# Substitutions in a minibinder against a mycobacterial anti-sigma factor antagonist

The target is an anti-sigma factor antagonist from Mycobacterium sp.

Target sequence: MPPLTVSEDQVQDAVVVRVAGDLDAASADALRTGLRGALPGAAQQPSRLLVVDLTEVSYFGSAGLNAMLDCRDEAAAQHVTMTLVAKHPVVTRPIEVTGLGDVLPVHPTVAAALEGTGPPG

Starting binder sequence: SELARTAASQARRLQGLVAEVDRLERRGPEDVKAIQDLRNMLAEAQSLIDQAAAVSGDPPRTRKLQTEIGDLLELIRQVAKILREEIEARQ

Predicted structure:
Amino acid sequence: MPPLTVSEDQVQDAVVVRVAGDLDAASADALRTGLRGALPGAAQQPSRLLVVDLTEVSYFGSAGLNAMLDCRDEAAAQHVTMTLVAKHPVVTRPIEVTGLGDVLPVHPTVAAALEGTGPPG
Amino acid sequence: SELARTAASQARRLQGLVAEVDRLERRGPEDVKAIQDLRNMLAEAQSLIDQAAAVSGDPPRTRKLQTEIGDLLELIRQVAKILREEIEARQ
Repeated sequence: MPPLTVSEDQVQDAVVVRVAGDLDAASADALRTGLRGALPGAAQQPSRLLVVDLTEVSYFGSAGLNAMLDCRDEAAAQHVTMTLVAKHPVVTRPIEVTGLGDVLPVHPTVAAALEGTGPPG
Repeated sequence: SELARTAASQARRLQGLVAEVDRLERRGPEDVKAIQDLRNMLAEAQSLIDQAAAVSGDPPRTRKLQTEIGDLLELIRQVAKILREEIEARQ
């Protein structure tokens, strides 16, 4: 079984979900569960921001993108802005080649995501 | 067989998505890049379907490719849905 870890943290006024491992068909449901669990907390913060930190992700395919889009839809329904953090092409390239950069904004660091998406923290 | 039924279902699903992208192109002709991205993904899905057919004598490899195909077809559906909603919001 591929190891995926999902943990939740709070940085300033944002909920940060940190993901490590492979985002594939076997792990997509664990990712969905972790992101869905973080939404109520994000909705209660002034920023209403959910940051998904993918810095430690080692594989990111169509199943992971599907899970991100599902969570984006759920977040929007709760008026939560979702943004991603990644530097490595293992994450950034799949988003680029599918044309999803406008709906799944990617920042290089959590600090940049906090400055670039919602009310300043 | 299960693998053959899945292959037939995925081929039909791909053809349905091709038809949907054709409809989106007609409705939103200014969305050139988004349509091209969808067509590239459709071409990739077809390539994976062809690869799965080529290894059909190896069920574990076929199943793995069919999982990849299924995930890609779902992604194409979601991206197409996003584009359709954007077009509708402008009209």

Every structure and binding effect described here is computed rather than measured.

## The third helix and the target's Asn66

The first candidate changes glutamate 74 to tyrosine and lysine 81 to tyrosine in the binder's third helix. Glu74 rests against the target's Asn66, while Lys81 has no stable contact. Following these substitutions, the binder is predicted to bind far more weakly than the starting design, which serves as the reference. No reliable pose emerges, and neither tyrosine can be blamed individually.

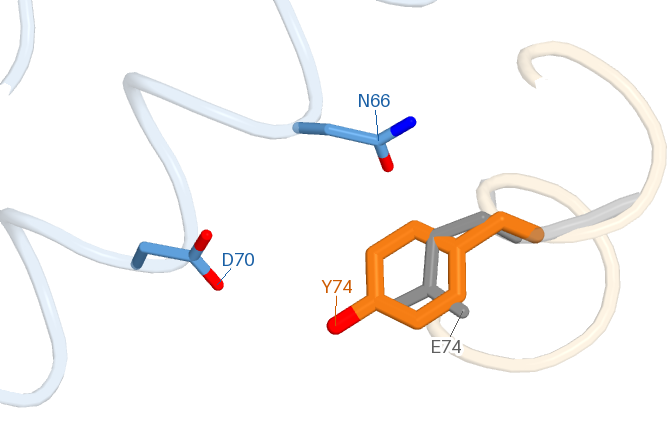
Glutamate 74 to tyrosine near the target's Asn66 and Asp70, with the old side chain gray, the new one orange and target residues blue. The close-ups each come from a single predicted structure, whose polar contacts are dashed; only those that persist from model to model count as bonds in the text.

The next candidate changes glutamine 78 to isoleucine. Gln78, also in the third helix, hydrogen-bonds to the target's Asn66 and lies against its Leu69. Once isoleucine is introduced, the predicted interaction weakens sharply. The complex has no dependable model, perhaps because this branched, nonpolar side chain cannot supply the hydrogen bond.

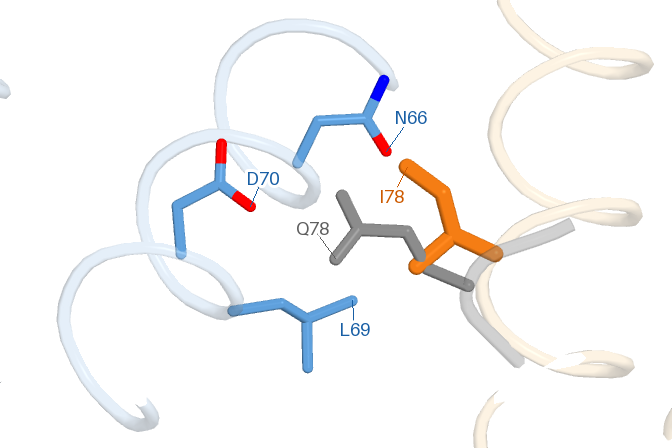
Glutamine 78 to isoleucine beside the target's Asn66, Leu69 and Asp70.

Glutamate 74 to glycine is paired with leucine 75 to threonine. Both original residues meet the target's Asn66, Leu75 through a backbone hydrogen bond, and Leu75 also contacts the target's Ser62 and Leu65. Against the reference, this candidate loses heavily on predicted affinity. Its placement is uncertain; reduced hydrophobic packing and a helix loosened by glycine are both plausible causes.

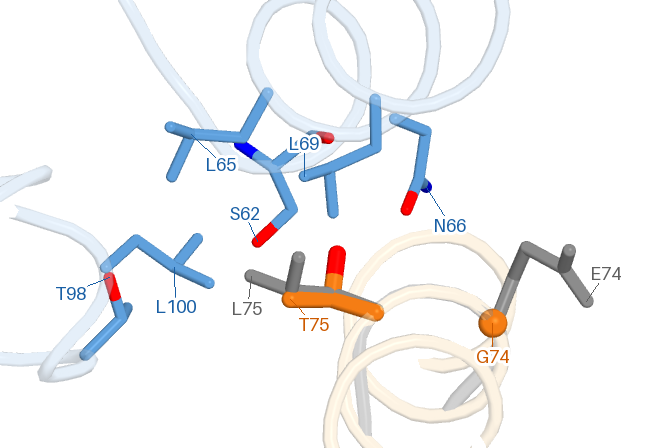
Leucine 75 to threonine and glutamate 74 to glycine, overlaid on the earlier pose near the target's Ser62, Leu65, Asn66 and Leu69.

Further back along the helix, lysine 64 to glutamate accompanies aspartate 71 to glutamate. Lys64 has no persistent contact, whereas Asp71 sits against the target's Ser62 and Ala63 and shares a backbone hydrogen bond with its Asn66. The candidate's predicted engagement fades markedly. No trustworthy pose is available to separate the charge reversal from the longer side chain.

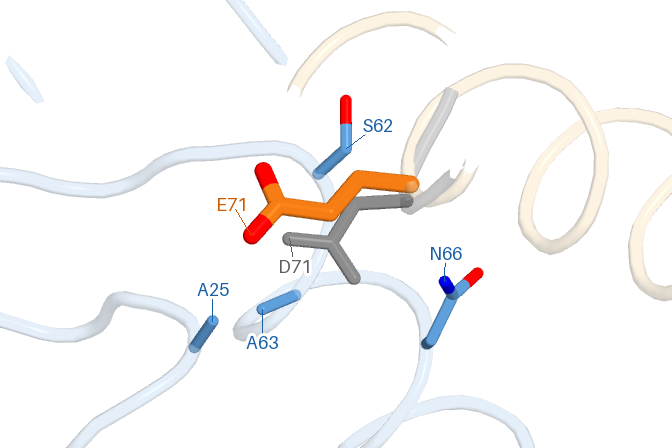
Aspartate 71 to glutamate near the target's Ala25, Ser62, Ala63 and Asn66.

Another candidate combines leucine 72 to phenylalanine with glutamine 78 to glutamate. Leu72 only grazes the target's Ser62, and Gln78 contacts its Asn66 and Leu69. Relative to the reference, the pair greatly weakens the predicted association. The binding geometry is unresolved. Glutamate may be repelled by the target's nearby Asp70 and Asp73, although phenylalanine could also contribute.

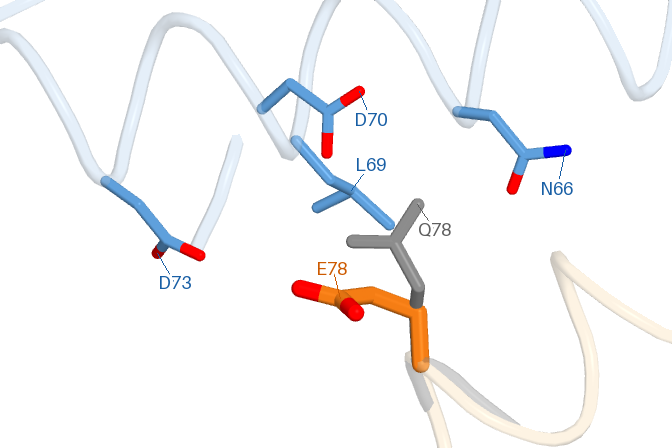
Glutamine 78 to glutamate, overlaid on the earlier pose beside the target's Asn66, Leu69, Asp70 and Asp73.

## The edges and centre of the third helix

Leucine 72 to isoleucine comes with glutamate 86 to tryptophan. The original residues are peripheral, brushing the target's Ser62 and its loop residue Val103, respectively. With these substitutions, predicted binding gets much worse. No credible pose results, and the faint original contacts do not explain the loss.

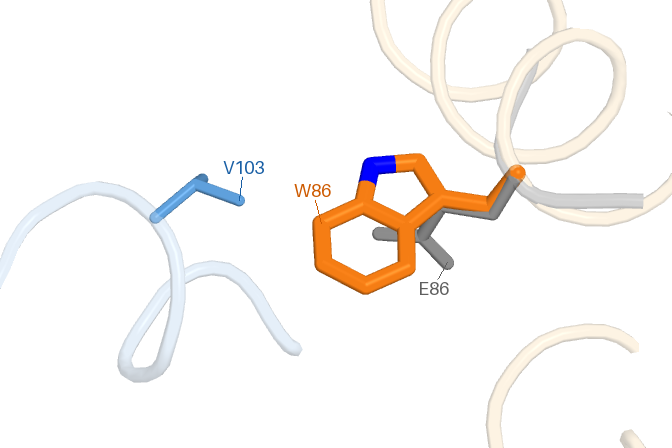
Glutamate 86 to tryptophan, overlaid on the earlier pose near the target's Val103.

Glutamine 78 to serine, made alone, again replaces the residue that meets the target's Asn66 and Leu69. Following this substitution, the binder is expected to bind far more weakly, and it finds no reliable placement. Serine is polar but probably too short to reach these partners. Together with the isoleucine result, this suggests that the position needs both length and a hydrogen-bonding tip.

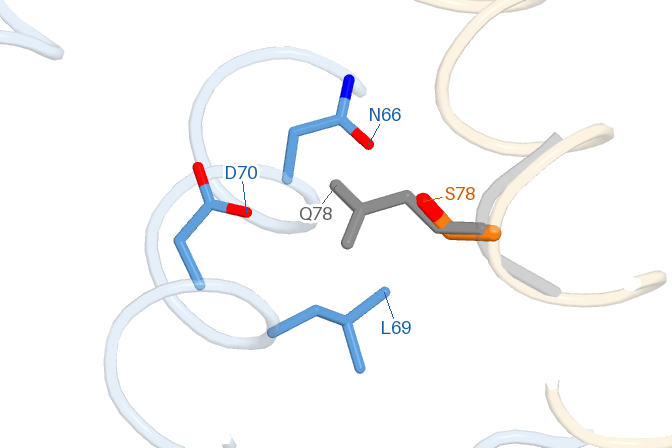
Glutamine 78 to serine beside the target's Asn66, Leu69 and Asp70.

Aspartate 71 to alanine alters the residue facing the target's Ser62, Ala63 and Asn66. Once alanine is introduced, the predicted interaction strengthens, and this candidate becomes the reference. Ala71 keeps the same packing and backbone hydrogen bond, so the contacts do not explain the gain. Alanine may stabilize the helix or spare the cost of partly burying a charge.

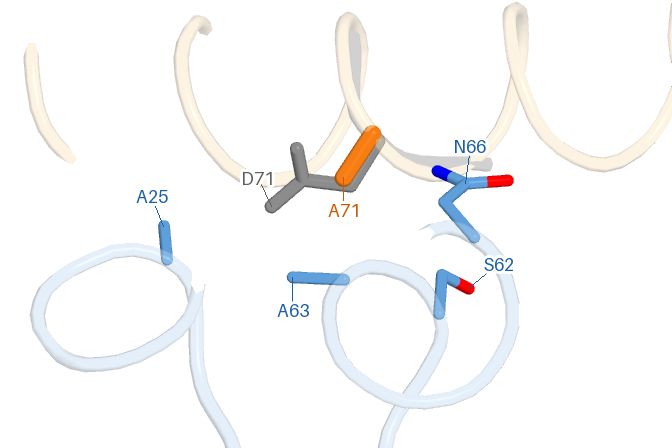
Aspartate 71 to alanine near the target's Ala25, Ser62, Ala63 and Asn66.

On this background, glutamate 74 to lysine reverses the charge of a residue lying against the target's Asn66. Against the reference, the candidate roughly ties on predicted affinity and is not retained. Lys74 still contacts Asn66 and adds a salt bridge to the target's Asp70, but it also approaches the target's positive Arg32. Attraction and repulsion may cancel.

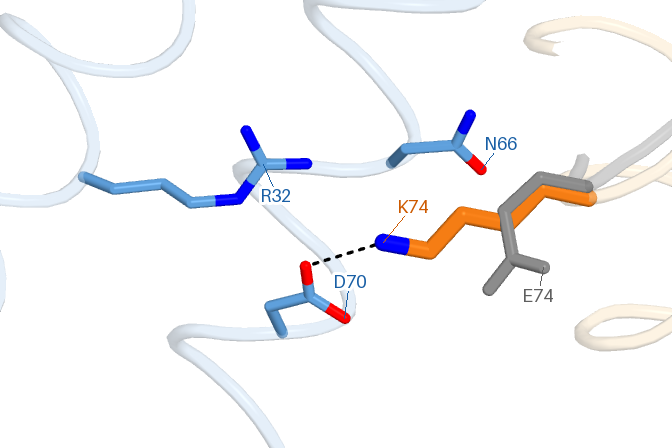
Glutamate 74 to lysine among the target's Arg32, Asn66 and Asp70.

## Contacts across the second and third helices

Methionine 41 to leucine, in the binder's second helix, is combined with glutamate 74 to tyrosine. Met41 rests on the target's Thr98, and Glu74 on its Asn66. The candidate's modelled engagement fades substantially. Tyr74 still meets Asn66, but Leu41 scarcely reaches Thr98. The binder's Ala71 also loses the target's Ala63, and Gln78 loses its hydrogen bond to Asn66. Both candidates with Tyr74 fare poorly, which casts suspicion on the ring without isolating its effect.

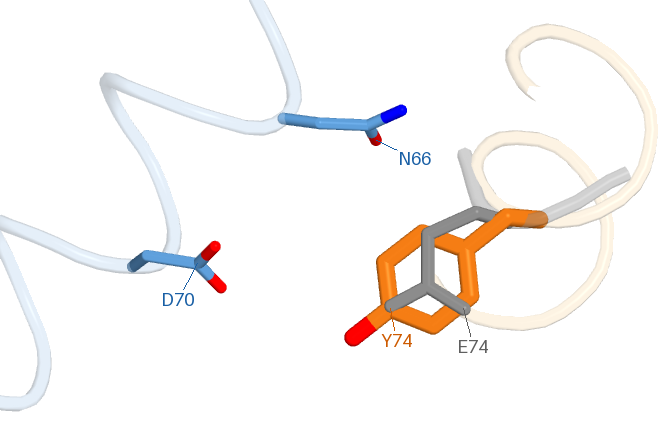
Glutamate 74 to tyrosine beside the target's Asn66 and Asp70.

Alanine 71 to phenylalanine is paired with isoleucine 82 to leucine. Ala71 contacts the target's Ser62, Ala63 and Asn66, while Ile82, later in the third helix, touches its Val103. Relative to the reference, the pair severely weakens the computed association. There is no dependable pose. Crowding by the rigid ring is plausible, though the two effects are not separated.

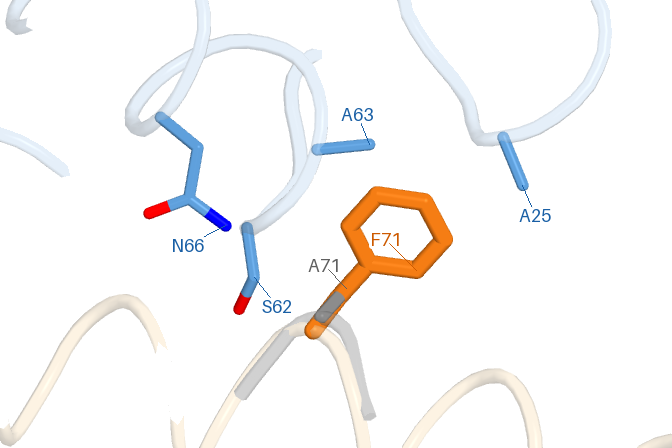
Alanine 71 to phenylalanine near the target's Ala25, Ser62, Ala63 and Asn66.

The next candidate changes glutamine 46 to arginine and glutamine 78 to arginine. Gln46, in the second helix, has no stable contact, and Gln78 meets the target's Asn66 and Leu69. Here predicted binding gets much better, and both substitutions pass into the new reference.

Arg78 lies along Leu69, hydrogen-bonds to the backbone of Asn66 and forms salt bridges with the target's Asp70 and Asp73. Meanwhile, the binder's Asp37 eases away from the target's Thr98, and Leu75 loses its backbone hydrogen bond to Asn66. Arg46 makes no lasting contact, so charge pairing at position 78 is the likeliest explanation, although neither arginine is tested alone.

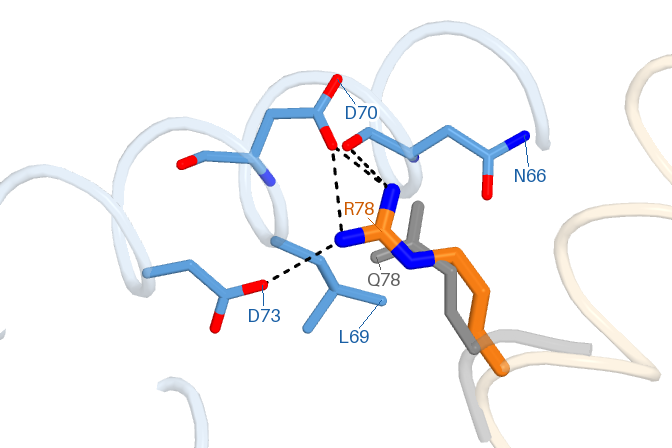
Glutamine 78 to arginine beside the target's Asn66, Leu69, Asp70 and Asp73.

Alanine 71 to leucine enlarges the side chain next to the target's Ser62 and Ala63. Following this substitution, the binder is predicted to bind about as strongly as before, and the reference keeps alanine. Leu71 trades Ser62 for the target's Ala25, retaining Ala63 and the backbone hydrogen bond to Asn66, while the binder's Glu74 slips off Asn66. The site appears to accommodate a larger aliphatic group without net benefit.

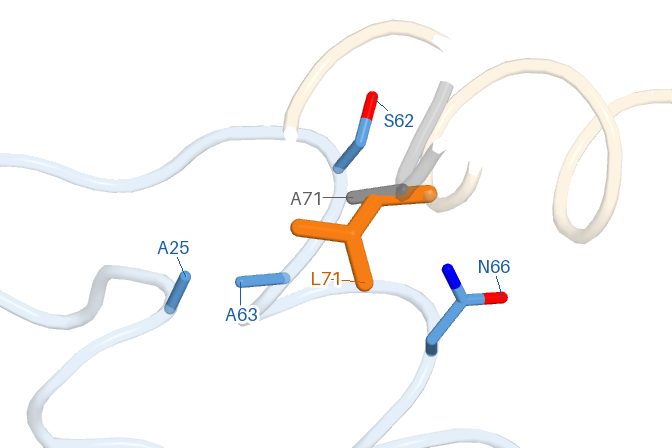
Alanine 71 to leucine near the target's Ala25, Ser62, Ala63 and Asn66.

## The target's Glu96 to Val103 stretch and Asp70 patch

Valine 79 to serine replaces a third-helix residue seated against Leu100 in a target loop. Once serine is introduced, the predicted interaction weakens greatly. Ser79 only skims the target's Thr98 and Leu100. New contacts from the binder's Asp37 to the target's Gly99, and from Leu75 to Asn66, do not compensate. A small polar group probably cannot replace valine's hydrophobic contact with leucine.

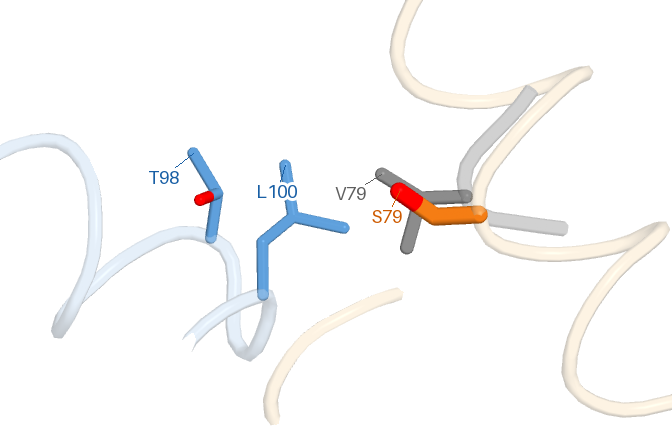
Valine 79 to serine near the target's Thr98 and Leu100.

Leucine 72 to phenylalanine returns, now with arginine 78 to aspartate. Leu72 is marginal to the target's Ser62, whereas Arg78 contacts its Asn66 and Leu69 and pairs with its Asp70 and Asp73. Against the reference, the candidate loses badly on computed affinity and yields no credible pose. Aspartate cannot make those salt bridges and would likely repel the acidic patch. However, Phe72 accompanies both acidic substitutions at position 78 and may share responsibility.

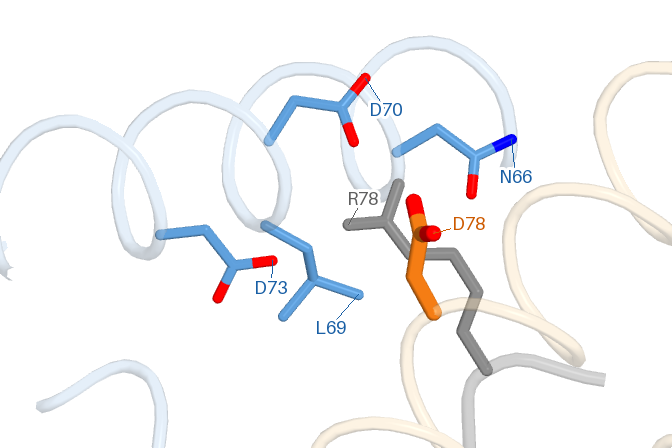
Arginine 78 to aspartate beside the target's Asn66, Leu69, Asp70 and Asp73.

Aspartate 37 to arginine, in the second helix, is combined with alanine 71 to aspartate. Asp37 lightly touches the target's Glu96 through Gly99, and Ala71 meets its Ser62, Ala63 and Asn66. The candidate's predicted engagement intensifies, making it the reference.

Arg37 settles against the target's Val97, Thr98 and Gly99, while the restored Asp71 keeps alanine's contacts. Because alanine outperforms aspartate in the earlier single substitution, arginine is the more plausible source of the gain, though it is not isolated. It offers greater reach and removes a negative charge near the target's Glu96.

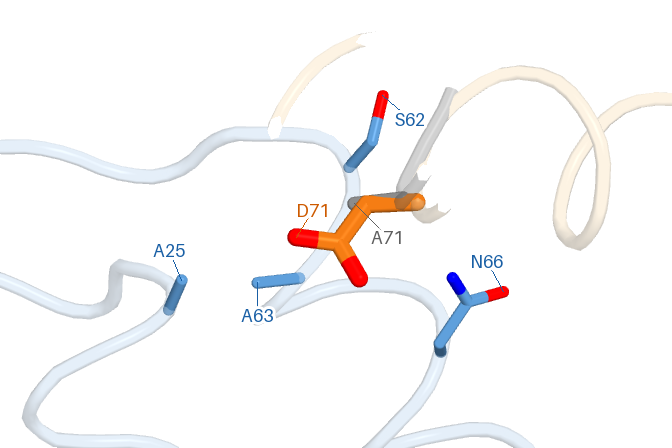
Alanine 71 to aspartate near the target's Ala25, Ser62, Ala63 and Asn66.

Arginine 37 to glutamine is paired with isoleucine 82 to leucine. Arg37 covers the target's Val97 through Gly99, and Ile82 contacts its Val103. Relative to the reference, the pair leaves the predicted association essentially unaltered and is not carried forward. Gln37 keeps Val97 and gains a hydrogen bond to the backbone of the target's Glu96, perhaps offsetting reduced packing. The binder's Arg78 loses a hydrogen bond to the backbone of the target's Leu69. Leu82 still meets Val103, which points toward Phe71 as the cause of the earlier paired loss.

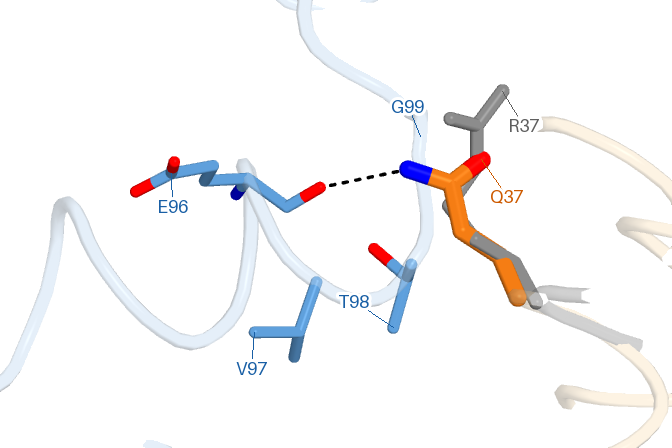
Arginine 37 to glutamine beside the target's Glu96, Val97, Thr98 and Gly99.

## The complex and the target's preferences

The best design carries aspartate 37 to arginine, glutamine 46 to arginine and glutamine 78 to arginine, with position 71 back at aspartate. It is predicted to bind far better than the starting design, through a confidently modelled interface.

Final binder sequence: SELARTAASQARRLQGLVAEVDRLERRGPEDVKAIQRLRNMLAEARSLIDQAAAVSGDPPRTRKLQTEIGDLLELIRRVAKILREEIEARQ

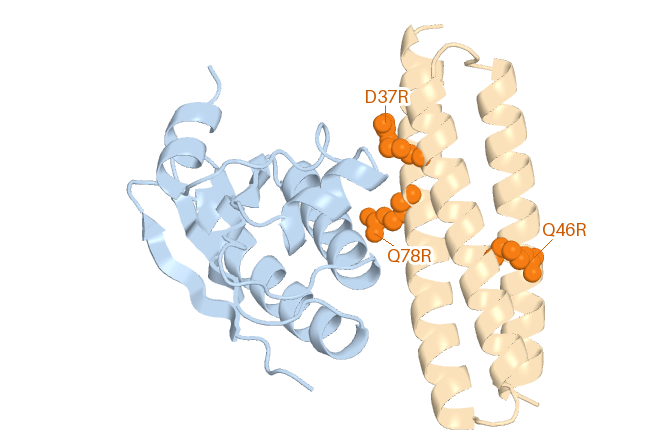
The final complex, with the target pale blue, the binder pale orange and side chains that differ from the start as orange spheres.

The predictions favor a long, hydrogen-bonding side chain at binder position 78, especially arginine, which lies along the target's Leu69 and reaches its Asp70 and Asp73. Isoleucine and serine are disfavored there, and acidic residues probably are too. They also favor a hydrophobic side chain at position 79 against the target's Leu100, and support retaining Leu75 against its Ser62 and Leu65, Met41 against its Thr98, and isoleucine or leucine at position 82 against its Val103.

Binder position 37 appears to suit a long polar residue, arginine or glutamine, near the target's Val97. Position 71 accepts aspartate, alanine or leucine, with alanine ahead of aspartate in direct comparison, and position 74 accepts glutamate or lysine. Aromatic residues at positions 71, 72, 74, 81 and 86 occur only in candidates predicted to bind much more weakly and are best avoided, although none is tested alone.